Target, a CBS domain-containing protein from Actinomycetota (possibly a single domain of it): MVLPDDPVRSVAAFDPLTATPHDTLRELCARMTEGGCGFLLVVKPGAPAAVVTERDIVRAIGEGAEIDDVWATDVMTREVLEISADAPISEAARLMMTAGVRHLVVRDDAADTDGAGEEAGDAEGEEAAGERVGVVSIRDILEPLLETVEAALARDS

Starting design, a 63-residue minibinder: SPQEREDNENLAYVQRLIASLKRAIPGAGGASRRLQESFARNLRIFEGIFLRFRREAEARRRQ

The binder lay across the target with two helices. The first followed the target's helix from R139 to L153, while the second reached P4 and D5 near the target's N-terminus, the helical patch around A93 and M97, and the loop bearing R102. All structures and binding changes were computed, not measured, and reflect a structure prediction model's assessment of each variant's interface. Below, mutated residues belong to the binder and their contact partners to the target; the baseline is the best design at that point.

Round 1 combined S20R and F46A. S20 had rested against V149, and F46 against A93 and L145. Adding the pair was predicted to weaken binding, and the starting design remained the baseline. The variant had no reliable pose. Losing an aromatic ring from a nonpolar patch could explain this, as could placing a long, charged side chain beside a valine.

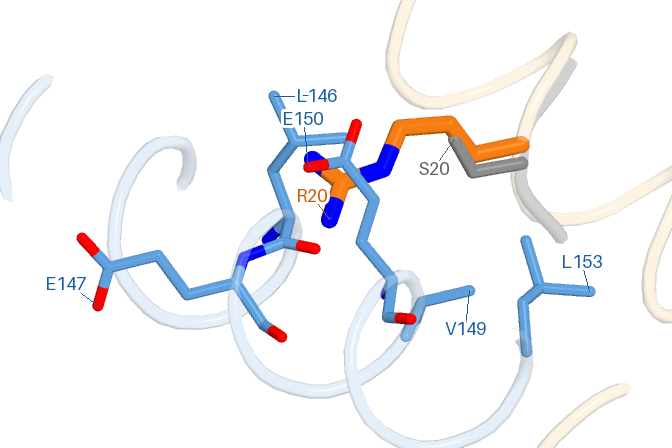
S20R near target V149 and E150, overlaid on the earlier pose, with the old side chain gray, the new one orange and target residues blue. Dashes in these pictures mark polar contacts in a single prediction; a bond that most other predictions lack is treated as absent in the text.

Round 2 introduced P2R and R16Y. P2 had no consistent partner, whereas R16 lay on L146 and formed a salt bridge with E150. The variant's affinity was estimated to be lower than the baseline's, and it was dropped. Its placement was uncertain. Tyrosine cannot replace the ionic pairing with E150, making R16Y the likelier cause, although it was not tested alone.

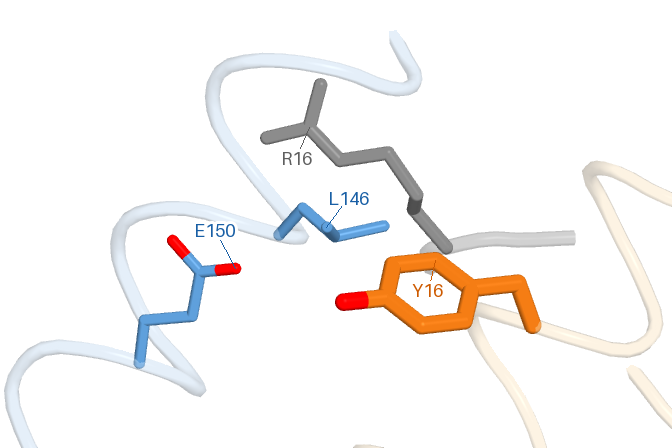
R16Y beside target L146 and E150.

Round 3 paired Y13K with A57Y. Y13 had covered R139, L142 and E143, hydrogen bonding to the last; A57 made no lasting contact. With both installed, the binder was predicted to be superior and became the baseline. K13 formed a salt bridge with E143, while Y57 found no regular partner. Elsewhere, binder I45 gained contact with S90 and A93, and binder R52 with G100. A positive charge probably suited this acidic stretch of the target, but the two mutations' contributions could not be separated.

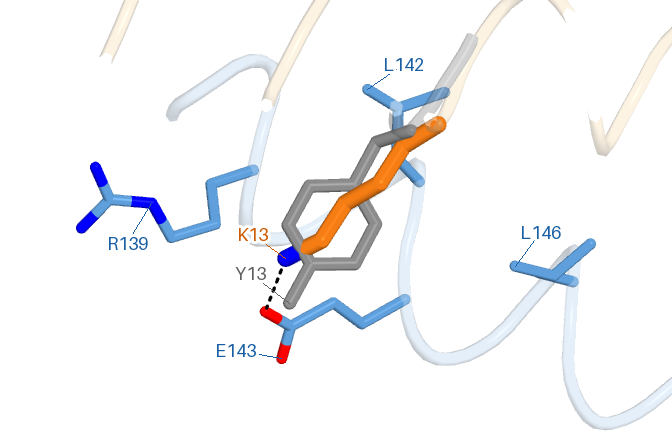
Y13K among target R139, L142, E143 and L146.

Round 4 tested L21I alone, at a leucine that packed against V149. The mutation was expected to tighten binding and was carried forward. I21 only grazed V149, but binder L35 now reached L3, and binder F39 reached L3 and L145, while binder F46 lost contact with A93 and L142. The benefit therefore seemed indirect, with the β-branched side chain perhaps altering how the two helices settled on the target.

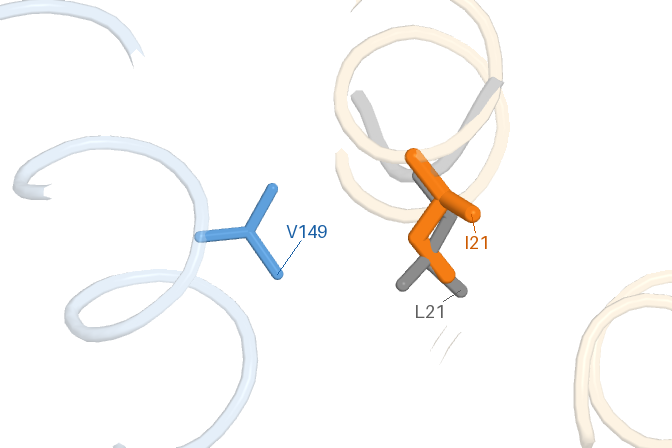
L21I next to target V149.

Round 5 brought in E6K and E56Y. E6 had sat close to the like-charged target residue E54, and E56 had formed a salt bridge with R102. Affinity was estimated to fall far below the baseline's, and the pair was discarded. No dependable pose emerged. Any relief of repulsion at position 6 may have been outweighed by the loss of an acidic partner for R102.

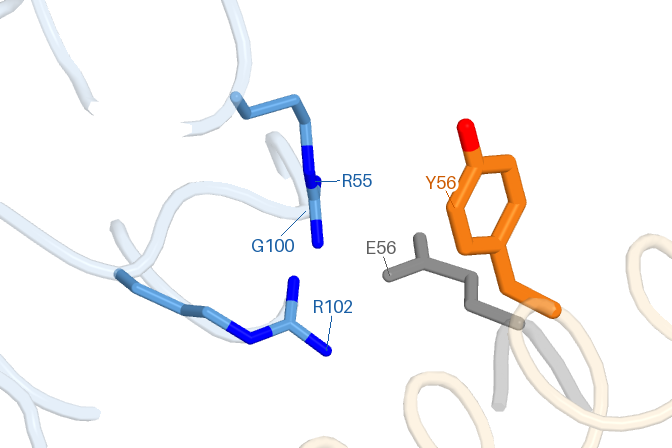
E56Y near target R55, G100 and R102, overlaid on the earlier pose.

Round 6 made the single mutation L35F, where leucine had touched L3 and A152. With it installed, the binder was predicted to be far inferior, so the baseline stood. The model could not place the variant with confidence. Phenylalanine is also hydrophobic, which suggested a problem of shape: a broad, rigid ring may not have fitted between the target's N-terminal segment and its helix.

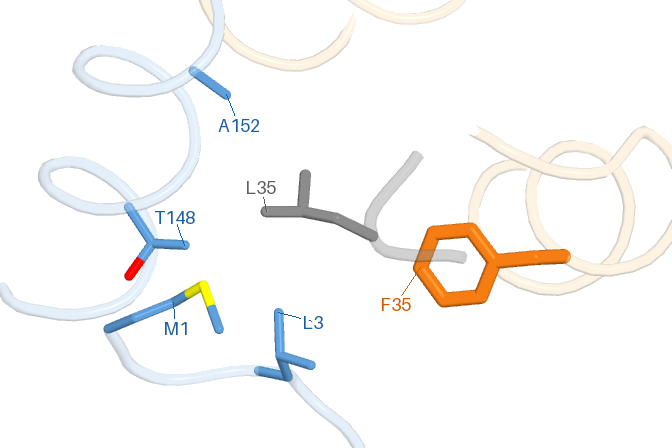
L35F among target M1, L3, T148 and A152, overlaid on the earlier pose.

Round 7 combined L35M with F46W. L35 contacted L3 and A152, and F46 lay on L145. Adding these mutations was expected to make binding much weaker, and neither was kept. The binding mode was unresolved. Tryptophan may have crowded position 46, or flexible methionine may have filled position 35 less well than branched leucine.

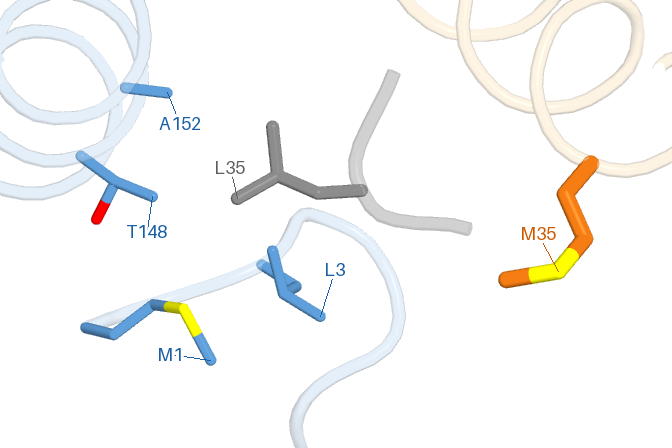
L35M among target M1, L3, T148 and A152, overlaid on the earlier pose.

Round 8 joined L35F to S38K, replacing both the leucine against L3 and A152 and a serine hydrogen bonded to D5. The estimated affinity was far lower than that of the baseline, which was retained. Again there was no trustworthy pose. Lysine could in principle pair with D5, but it did not rescue L35F, and its own effect remained unknown.

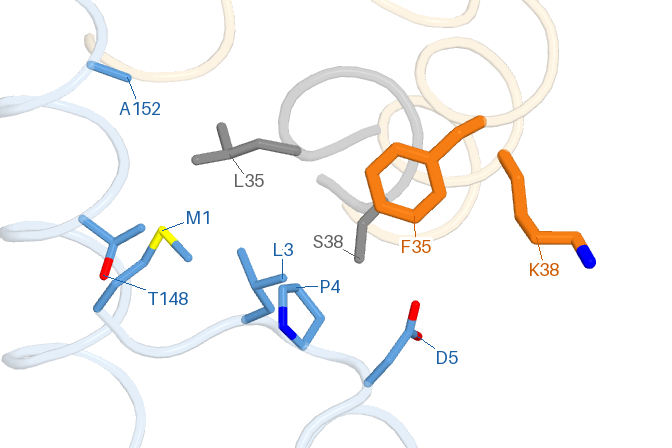
L35F and S38K near target L3, P4, D5 and A152, overlaid on the earlier pose.

Round 9 tested G48R, at a glycine in marginal contact with M97. With arginine installed, the binder was predicted to be much poorer and was set aside. No convincing complex was obtained. So slight an original contact explained little, although a long, charged side chain may have obstructed close approach to the methionine.

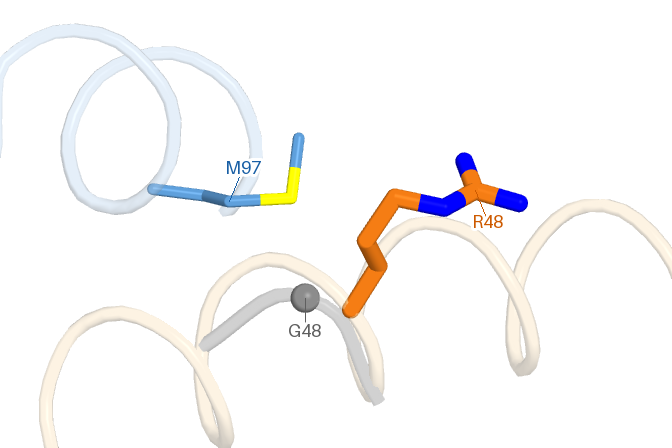
G48R beside target M97, overlaid on the earlier pose.

Round 10 introduced E6Q and F53L. E6 lay near the target's E54, and F53 packed against G100, R102 and I138. Adding both was expected to leave binding about the same, and the baseline was unchanged. Q6 brushed R139, and L53 kept only a light contact with I138. Binder N10 gained contact with I138 as binder I49 lost it. Reduced repulsion may have offset reduced packing, or neither change may have mattered much.

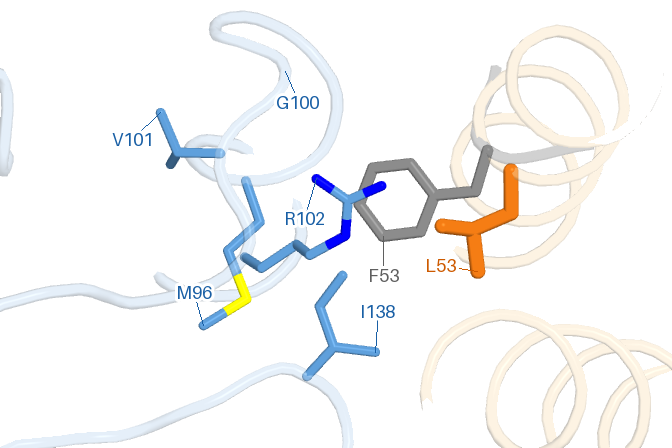
F53L near target G100, R102 and I138.

Round 11 paired N10R with F39L. N10 had skimmed I138, R139 and L142, while F39 was nestled among L3, P4, L145, T148 and V149. The variant's affinity was estimated to be far below the baseline's, and it was not pursued. Its pose was indeterminate. F39 bridged two separate parts of the target, and the smaller leucine plausibly could not span them, though this round alone could not clear N10R.

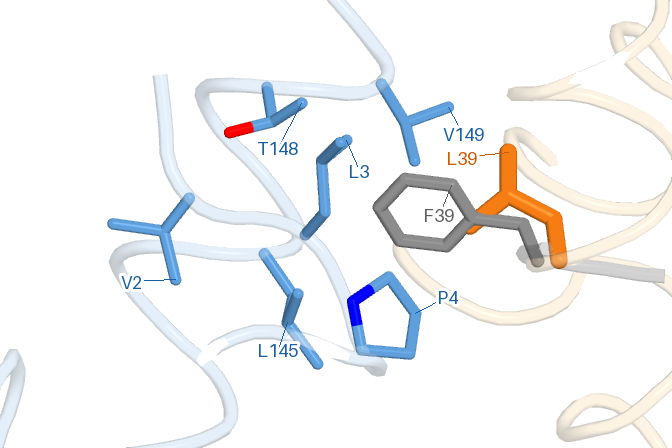
F39L among target L3, P4, L145, T148 and V149.

Round 12 tested I45R, at an isoleucine lying against A93 and R94. The resulting binder was predicted to be greatly inferior, and isoleucine stayed. The variant found no well-defined position. Arginine would replace compact, nonpolar packing with a positive charge next to R94, a likely mismatch in both shape and charge.

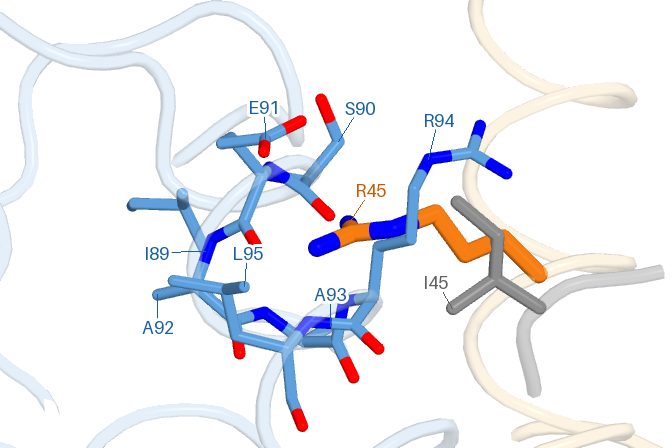
I45R near target S90, A93 and R94, overlaid on the earlier pose.

Round 13 combined A24N and F46V. A24 had touched L153, and F46 had touched L145. Adding them was expected to weaken binding sharply, so both were abandoned. No reliable contacts could be read. Alanine, tryptophan and valine at position 46 had now all accompanied predicted losses, consistent with a preference for phenylalanine's size and shape. Each came with a second mutation, however, and here a polar asparagine against L153 could also have been costly.

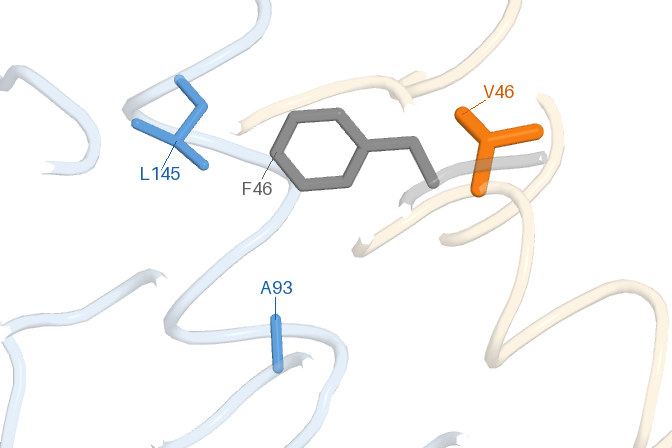
F46V near target A93 and L145, overlaid on the earlier pose.

Round 14 introduced S38N and F53I, removing the serine bonded to D5 and the ring against G100, R102 and I138. Affinity was estimated to be much lower than the baseline's, and the variant was dropped. It could not be positioned confidently. Because leucine had been tolerated at position 53 alongside E6Q, loss of the ring alone was an incomplete explanation. Isoleucine's β-branching or disruption of the D5 hydrogen bond may have been responsible.

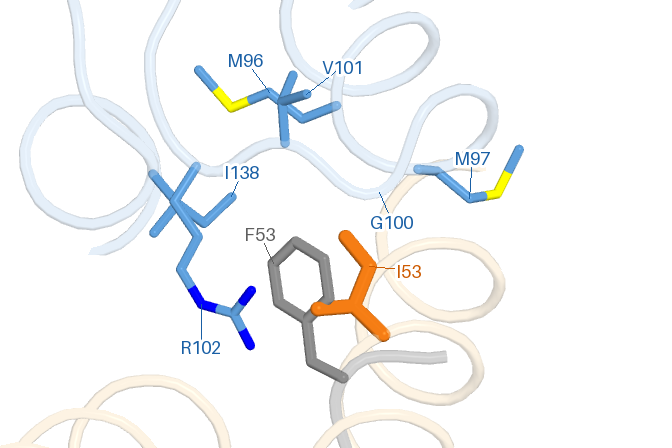
F53I near target M97, G100, R102 and I138, overlaid on the earlier pose.

Round 15 paired N10R with K22E. N10 made only glancing contacts with I138, R139 and L142, and K22 had no steady partner. With these installed, the binder was predicted to be superior and became the baseline. The pose shifted: R10 packed on L142 and formed a salt bridge with E143, despite lying near the like-charged R139, while E22 made no consistent contact.

Binder K13 left R139 and L142 and paired with E150. Binder E6 exchanged its proximity to E54 for a salt bridge with R139, and binder Q3 reached R102. Better charge matching along the first helix probably helped, although K22E may have contributed indirectly. The result also pointed toward F39L as the liability in round 11.

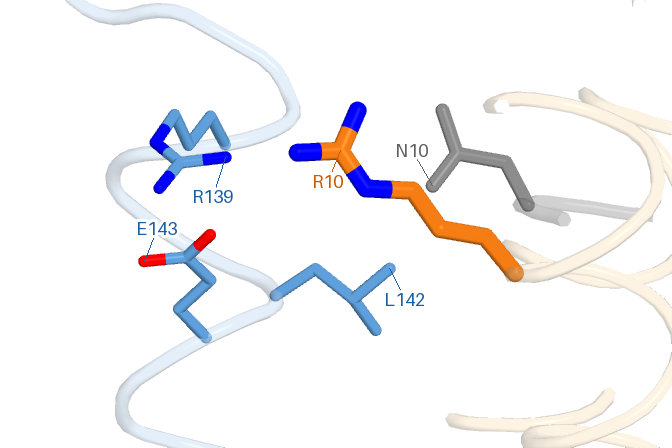
N10R with target R139, L142 and E143, the old binder overlaid on the new pose.

Round 16 tested K13R, where lysine lay on L146 and paired with E150. The mutation was expected to make little difference to binding and was not adopted. R13 retained both contacts and added a salt bridge with E143, while binder L17 gained contact with L146. The extra bridge may have added little because binder R10 already engaged E143.

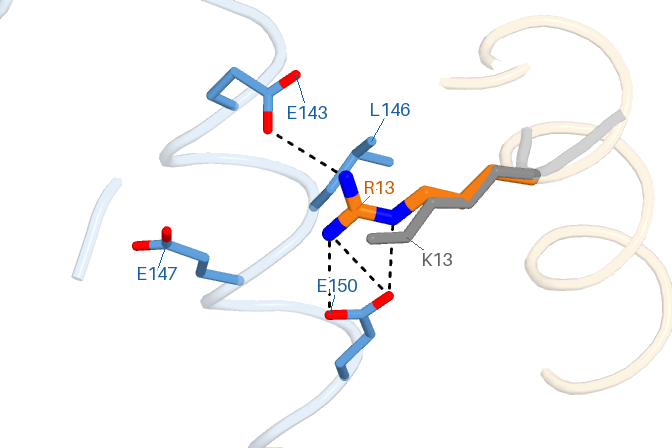
K13R near target E143, L146 and E150.

Round 17 tested N42S, at an asparagine resting on P4. Affinity was estimated to be close to that of the baseline, which was kept. S42 still touched P4, suggesting that this contact did not depend on the amide group.

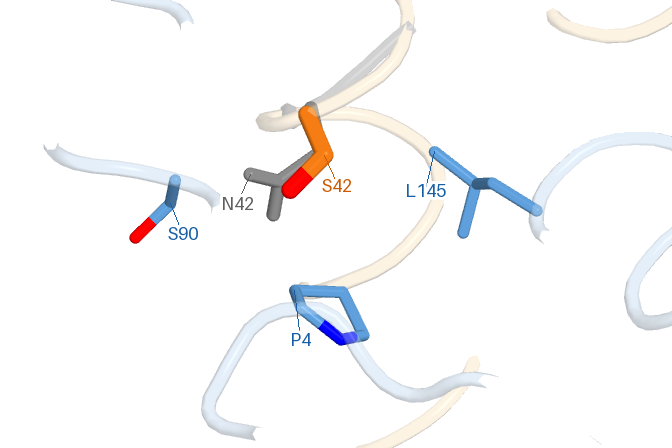
N42S near target P4, S90 and L145.

The best design was that of round 15, carrying N10R, Y13K, L21I, K22E and A57Y. It had a confidently modelled interface and was predicted to bind far better than the start. Its sequence was: SPQEREDNERLAKVQRLIASIERAIPGAGGASRRLQESFARNLRIFEGIFLRFRREYEARRRQ

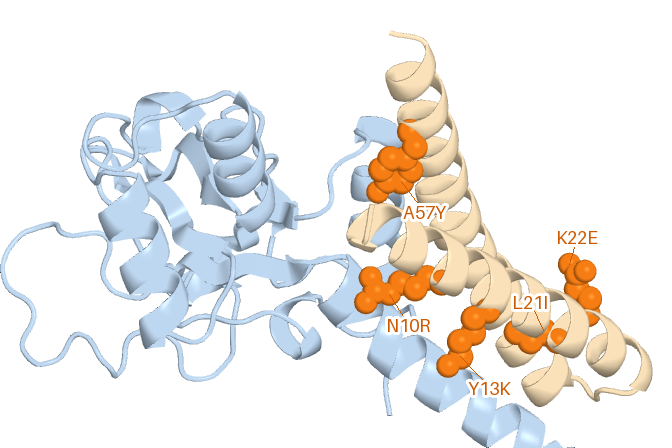
The final complex, with the target pale blue, the binder pale orange and side chains that differ from the start shown as orange spheres.

Overall, the predictions favored a hydrophobic core with matched charges along its edge. In the final model, binder F39 joined the target's L3 and P4 to L145, T148 and V149, and binder F46 contacted A93, I138, I141, L142 and L145. Aliphatic binder residues V14, L17, I21 and L43 covered the target's helix from L142 to L153, while binder I45 and I49 covered the patch from A93 to M97. Binder F50 and F53 met I138.

At the edge, the favored binder had basic residues at positions 10 and 13 facing the target's E143 and E150, and acidic ones at 6 and 7 facing R139 and R102, with binder Y57 also hydrogen bonding to R102. Position 13 accepted lysine or arginine, and position 42 asparagine or serine. The clearest changes to avoid, each tested alone, were phenylalanine at 35 and arginine at 45 or 48. Paired mutations argued more tentatively against resizing binder F39 or F46, placing isoleucine at 53, or removing the charges of binder R16 and E56.